# Fitting a nanobody to an acidic, glycine-rich surface

The site on this DUF7574 domain-containing protein posed an awkward chemical problem. Its acidic side chains need polar partners to compensate for lost water, while its glycines offer little but backbone to grip. All structures and binding effects described here were computed, not measured at the bench.

Target sequence: MNELSELETYNWATNQRLRLPGTEDWIEVAKLGDQGGYEWTDFNAYYSPSARRYFWHGDGGCSCNSWSDGLGSADDLQNGGRADLLRAWEEFAKEHTYSIGVTGYLDGVSTIKKFKEPK

Starting nanobody: QVQLQESGGGLVQAGESLRLSCAASGGTDSLRVMGWFRQAPGKEREFVASINVRSGLAYAMDFVKGRFTISRDNSKNTLYLQMNSLKPEDTAVYYCAAAEIIRSIRRASRYDYWGQGTQVTVSS

Structure prediction before any mutation:
């Protein structure tokens, strides 16, 4: 079972961090961007075998907020096919040229293209 | 096209309460987040609070926690901001905003639809 701690969000009703509903079978495709630091830029992508779809979410912030802020379930992430994910990565990288350079962009493209869908 | 209309603003004294409403219409099924921003004269728009349309999960800035409560009536497509213990520094035009993608929910540039604003003035 994959541990994807970034998919945990704070639930004010239970005062606990809980896994986003609908992400239970997700497999990591890519964790891109600078992935940490005081000012962060994170683009994370997943594949759901049961849905046969990619899911992704890119965001940026500081220590005052989290990548998963506002997300309540799997449906809140952008999703589609591999080509849609590649297009989304390109747009995200263009928005964040300060933290994602040409090498970082090309590494992300390679990672997404090399992912092997189960089944 | 999604349209947002705020109401409920006005002039109140410090310590009093107001409830703002935002009615959403036109193509609202695609909305995933709704929120409130405010803008005082000479300042940039400032994020106040947001709510996940489907789950009802709320997120609010520290400066209003405990005083303001965001909520939504799904049957009426109406967003609310209950504002208690108002202070003069809360004086601003309050804007309702909505987006089809949840991303950077504190940044105004990420919201696709905006209301015209409702003035809230808190006198001492």
């Amino acid at each position: 079972m994959n541990e994807l701690s970034e998919l945990e969000t704070y639930n004010w009703a239970t005062n606990q961090r809980l896994r986003l509903p609908g992400t239970e079978d997700w497999i990591e495709v890519a964790k891109l961007g600078d992935q940490g630091g005081y000012e962060w830029t994170d683009f994370n992508a997943y594949y759901s075998p049961s849905a046969r779809r990619y899911f992704w979410h890119g965001d940026g912030g500081c220590s005052c907020n989290s990548w998963s802020d506002g997300l309540g379930s799997a449906d809140d992430l952008q999703n589609g096919g591999r080509a849609d994910l590649l297009r989304a990565w390109e747009e995200f990288a263009k928005e964040h040229t300060y933290s994602i350079g040409v090498t970082g962009y090309l590494d992300g493209v390679s990672t997404i293209k090399k992912f092997k869908e189960p089944k | 096209q999604v349209q947002l209309q705020e109401s409920g603003g006005g002039l109140v004294q410090a310590g009093e309460s107001l409830r703002l409403s935002c009615a959403a219409s036109g193509g609202t099924d695609s909305l995933r987040v709704m929120g409130w921003f405010r803008q005082a004269p000479g300042k940039e728009r400032e994020f106040v609070a947001s709510i996940n349309v489907r789950s009802g999960l709320a997120y609010a800035m520290d400066f209003v926690k405990g005083r303001f409560t965001i909520s939504r009536d799904n049957s009426k497509n109406t967003l609310y901001l209950q504002m208690n213990s108002l202070k003069p520094e809360d004086t601003a035009v309050y804007y309702c905003a909505a987006a089809e993608i949840i991303r950077s929910i504190r940044r105004a540039s990420r919201y696709d639809y905006w209301g015209q604003g409702t003035q809230v003035t808190v006198s001492s």

Numbering is sequential along each chain rather than by an antibody scheme, and mutations always refer to the binder. Initially, binder R32 and R54 formed salt bridges with target D76 and D75, respectively, while R103 and R110 paired with target E95. Binder I102 and I105 lay against the target's D69–L71 loop. The starting design was the first running best.

## 1. S104L

S104L, in CDR3, scored below the starting design. The serine had hydrogen-bonded to target D59 through both backbone and side chain; with leucine, the complex could not be modelled reliably. A greasy group may sit poorly beside that carboxylate.

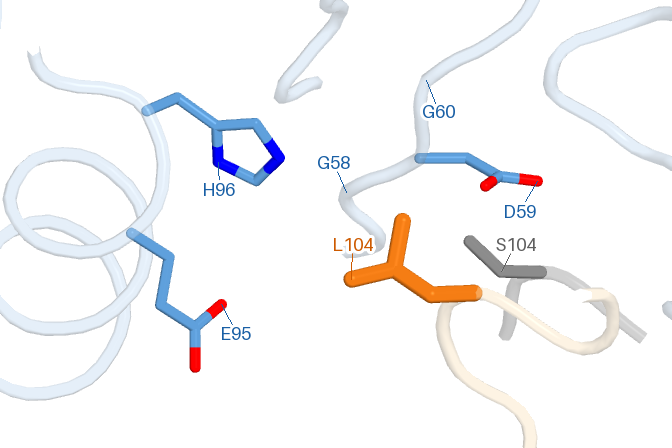
S104L near target D59 and G60, with the old side chain gray, the new one orange and target residues blue. In every panel, a dashed line is a polar contact in that particular model; the text goes by what most predictions agree on, which may be fewer bonds.

## 2. A58I and R106Y

A58I in CDR2 and R106Y in CDR3 improved the modelled interface and were carried forward. Alanine had only grazed target W12, whereas isoleucine packed against it and made a backbone hydrogen bond. Tyrosine exchanged arginine's hydrogen bond to the target C64 backbone for packing on N65. Either could have outweighed binder R103's lost packing on target G58.

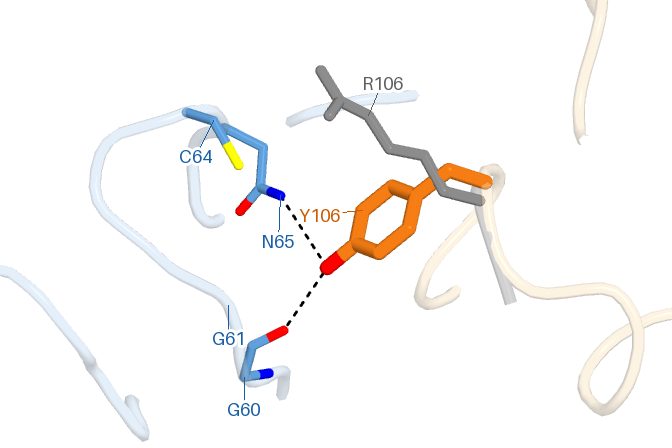
R106Y beside target C64 and N65.

## 3. Y59M and I102M

Computed binding went down with Y59M in CDR2 and I102M in CDR3. In the running best, Y59 hydrogen-bonded to target T9 and the G70 backbone and covered D69 and G70; methionine kept only the D69 contact. M102 retained target G70 and L71 but lost D76. Flexible chains perhaps fitted less snugly than the ring and branched chain they replaced.

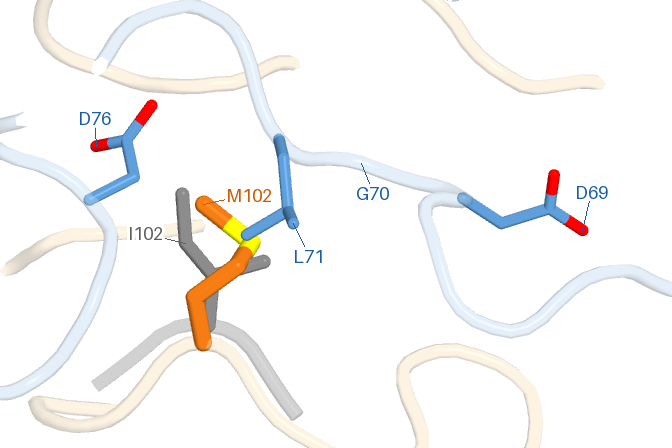
I102M with target G70, L71 and D76.

## 4. Y59W

Y59W alone brought a predicted gain and became the running best. Tryptophan gave up tyrosine's hydrogen bonds but still covered target D69 and G70, and binder S55 gained contact with target G72. A broad ring plausibly suits the flat backbone that glycine leaves exposed.

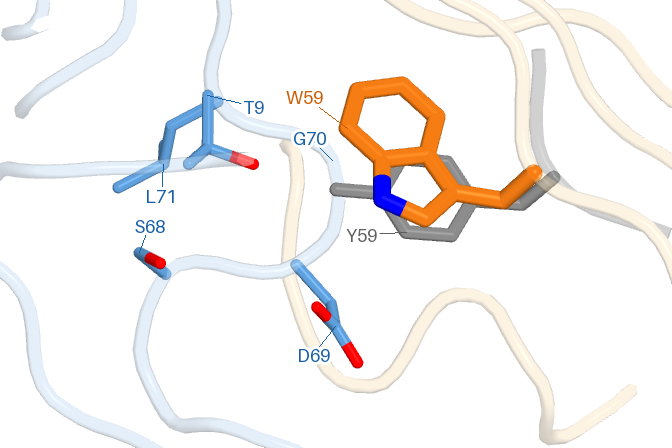
Y59W near target T9, D69 and G70.

## 5. S55N, R103T and Y106V

Combining S55N in CDR2 with R103T and Y106V in CDR3 caused a large predicted loss, leaving no dependable binding arrangement. S55 had touched target G72, R103 had engaged G58, F92 and E95, and Y106 by now contacted both N65 and D69. Shortening the CDR3 side chains is a plausible cause, but no mutation was isolated.

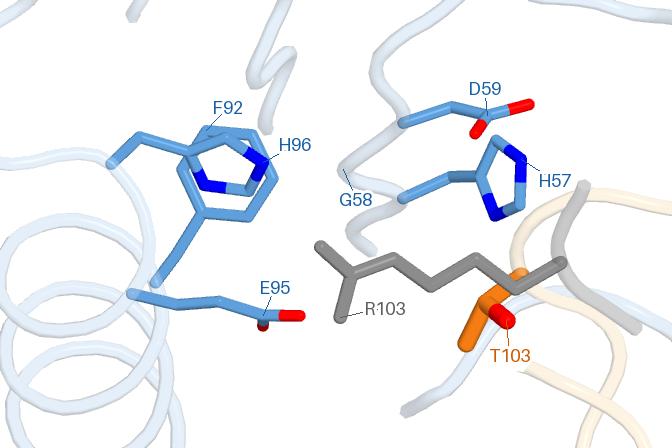
R103T with target G58, F92 and E95.

## 6. I102V, R103V and S104H

The CDR3 variant with I102V, R103V and S104H ranked lower than the running best. V102 preserved isoleucine's contacts, and H104 kept the hydrogen bonds to target D59 while adding one to the G60 backbone. V103, however, merely brushed target H57 and G58. Losing arginine's E95 salt bridge and F92 packing seems the likeliest explanation.

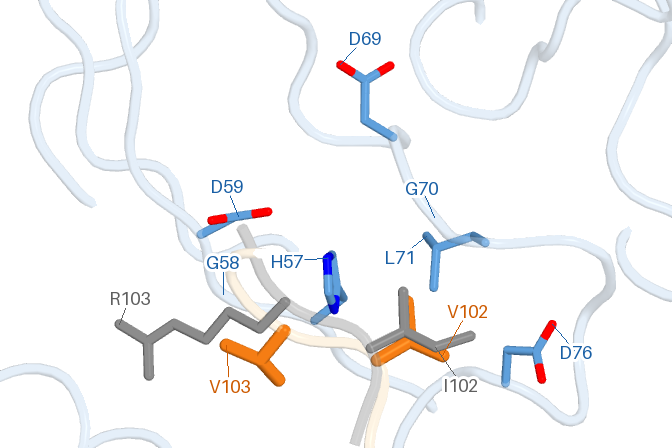
I102V and R103V with target H57, G58, G70, L71 and D76.

## 7. N52D

With N52D in CDR2, the modelled interface deteriorated sharply, and the nanobody's placement became uncertain. Asparagine had hydrogen-bonded to target D76 and the G70 backbone. Aspartate has nearly the same shape, but lacks the amide donor and would presumably repel D76.

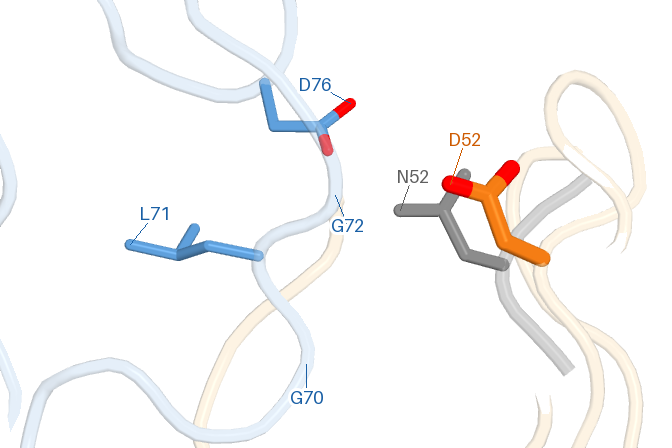
N52D beside target G70 and D76.

## 8. N52H

N52H, at the same position, also scored below the running best. Histidine kept a hydrogen bond to target D76 and touched G72, but lost the G70 backbone bond. Binder S55 and R103 shed contacts too, suggesting that the bulkier ring disturbed the wider fit.

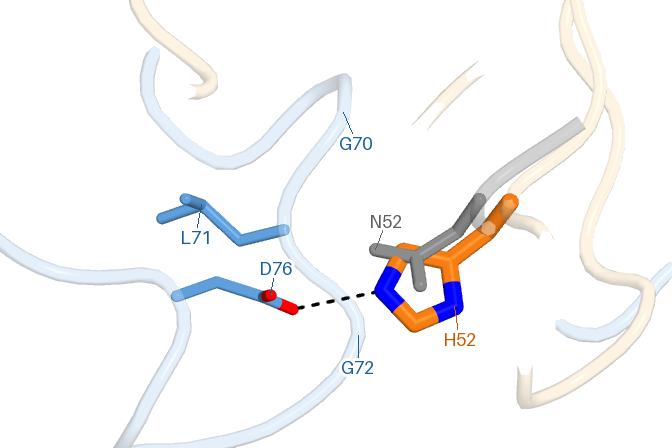
N52H among target G70, G72 and D76.

## 9. R107V

R107V in CDR3 left computed binding essentially unchanged and was not retained. Arginine had only skimmed target G60, and valine made no lasting contact. This charge apparently contributed little, even near an acidic surface.

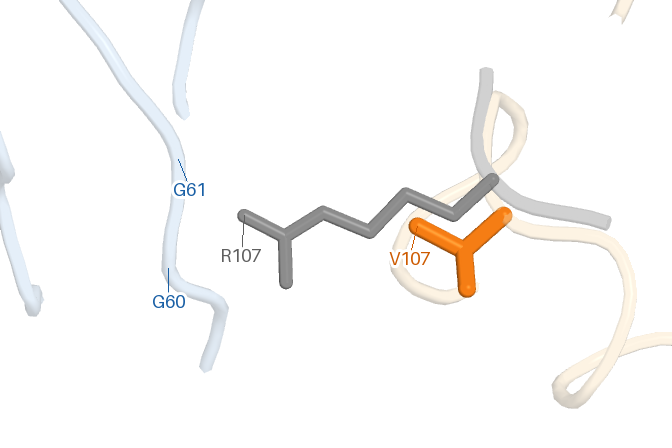
R107V near target G60 and G61.

## 10. Y106L

The modelled interface deteriorated with Y106L in CDR3. Leucine lay against target C64 and N65 but lost tyrosine's packing and hydrogen bond with D69. Tyrosine's reach and hydroxyl probably mattered, and a new contact between binder W59 and target W12 did not compensate.

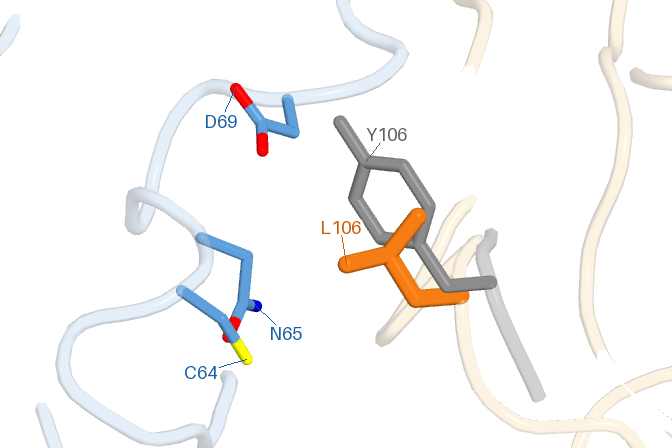
Y106L with target C64, N65 and D69.

## 11. W59Y and S109D

Pairing the reversion W59Y with S109D in CDR3 gave a predicted loss. Tyrosine touched target D69 but not G70, and binder S55 and R103 lost contacts. Neither residue at 109 engaged the target steadily, although the added negative charge might have acted at a distance.

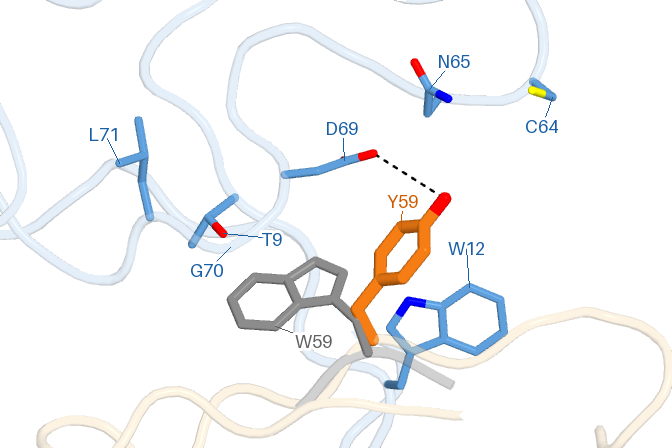
W59Y near target D69 and G70.

## 12. S104R

S104R ranked lower than the running best. Arginine kept the backbone hydrogen bond to target D59 and lay against G60, but lost serine's side-chain bond and formed no salt bridge. Neighbouring binder R103 also lost its hydrogen bond to target G58. Opposite charge evidently was not enough without suitable geometry.

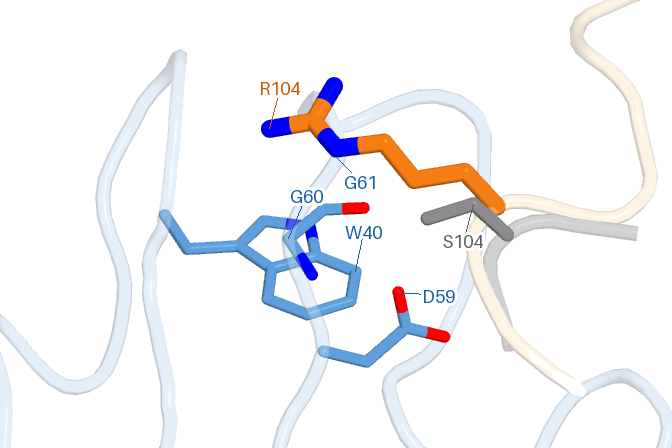
S104R beside target D59 and G60.

## 13. S104E

S104E scored level with the running best, which stayed in place. Glutamate retained the backbone hydrogen bond and packed against target D59 despite their like charges. The contacts do not explain this tolerance, but serine's side-chain bond was apparently dispensable.

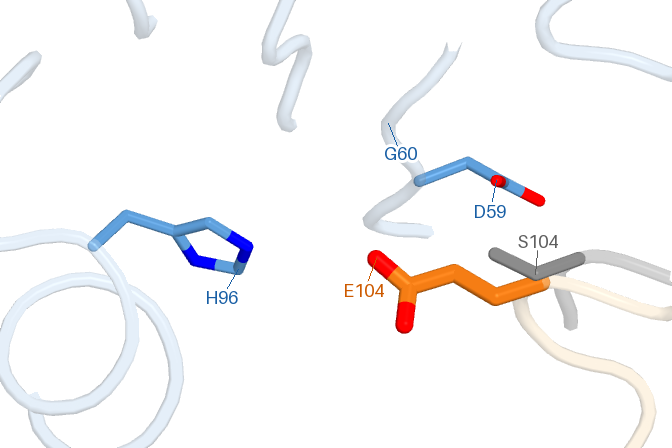
S104E next to target D59.

## 14. R32K, E100K and I102V

Computed binding went up with R32K in CDR1 and E100K and I102V in CDR3, making this the running best. K32 preserved the salt bridge to target D76 and the hydrogen bond to the D75 backbone, while V102 still met G70, L71 and D76. Position 100 had no stable contact before or after. Reversing its charge may have suited the acidic target, but the mutations' contributions cannot be separated.

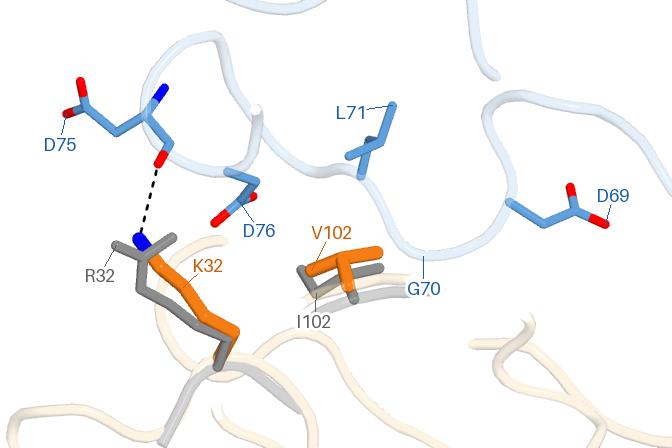
I102V and R32K with target G70, L71, D75 and D76.

## 15. I101H

I101H in CDR3 made no appreciable difference to the ranking and was set aside. Isoleucine had touched target Q78 in the starting design, but by now neither it nor histidine held a contact, which probably explains the indifference.

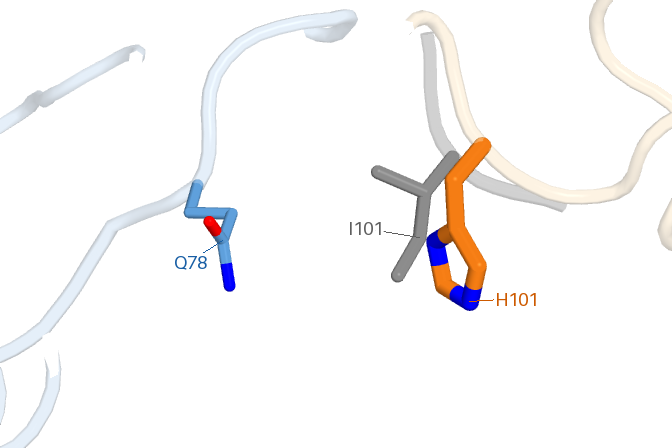
I101H near target Q78.

## 16. I105D

Computed binding fell steeply with I105D in CDR3. Isoleucine had rested against target D69 and G70; with aspartate, no convincing complex emerged. The mutation probably both removed nonpolar packing and pressed a carboxylate toward D69.

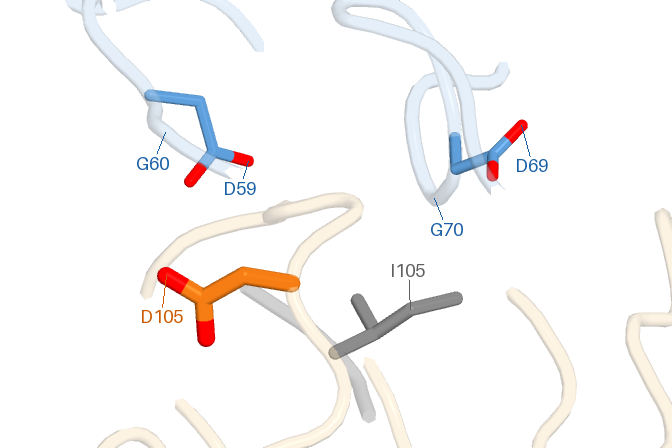
I105D overlaid on the earlier design's pose, near target D69 and G70.

## 17. K32R and W59Y

The double reversion K32R and W59Y ranked far below the running best. Arginine kept the salt bridge to target D76 but missed the D75 backbone. Tyrosine covered target W12, D69 and G70 and hydrogen-bonded to T9 and the G70 backbone. These ample contacts do not account for so large a predicted loss.

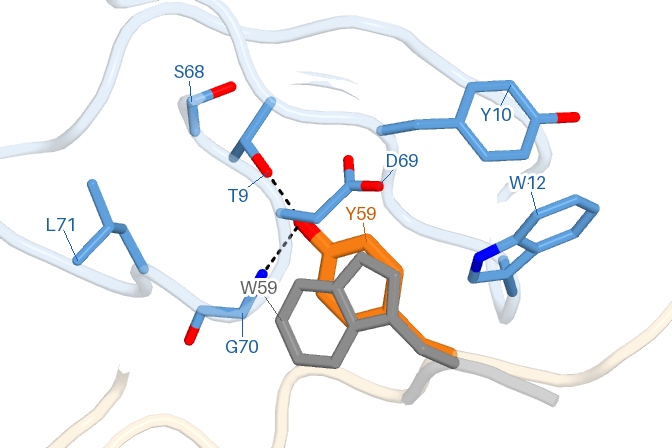
W59Y with target T9, W12, D69 and G70.

## What this target wants from a binder

The overall best was variant 14, carrying R32K, A58I, Y59W, E100K, I102V and R106Y. It ranked far above the start, although its interface was predicted with only moderate confidence.

Final nanobody: QVQLQESGGGLVQAGESLRLSCAASGGTDSLKVMGWFRQAPGKEREFVASINVRSGLIWAMDFVKGRFTISRDNSKNTLYLQMNSLKPEDTAVYYCAAAKIVRSIYRASRYDYWGQGTQVTVSS

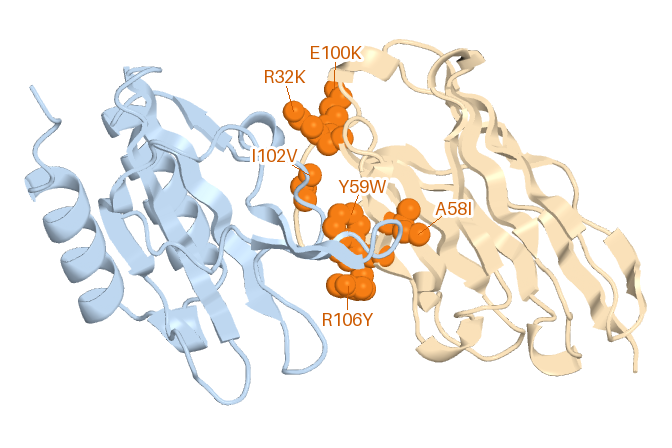
The final complex, with the target pale blue, the binder pale orange and side chains that differ from the start as orange spheres.

The predictions favored covering the target's D69–L71 loop with tryptophan at binder position 59, branched nonpolar residues at 102 and 105, and tyrosine at 106, whose hydroxyl could meet D69. Around that patch they favored well-placed polar groups: asparagine at 52 for target G70 and D76, lysine at 32 for D75 and D76, and arginine at 103 for G58, F92 and E95. Binder R110 also paired with E95 but was never varied. Position 104 bonded to target D59 through its backbone and accepted serine or glutamate, while 101 and 107 tolerated the changes tried.

Above all, the predictions argued against aspartate at 52 or 105. They also disfavored histidine at 52, leucine or arginine at 104, leucine at 106 and, on evidence from combined mutations only, a short side chain at 103.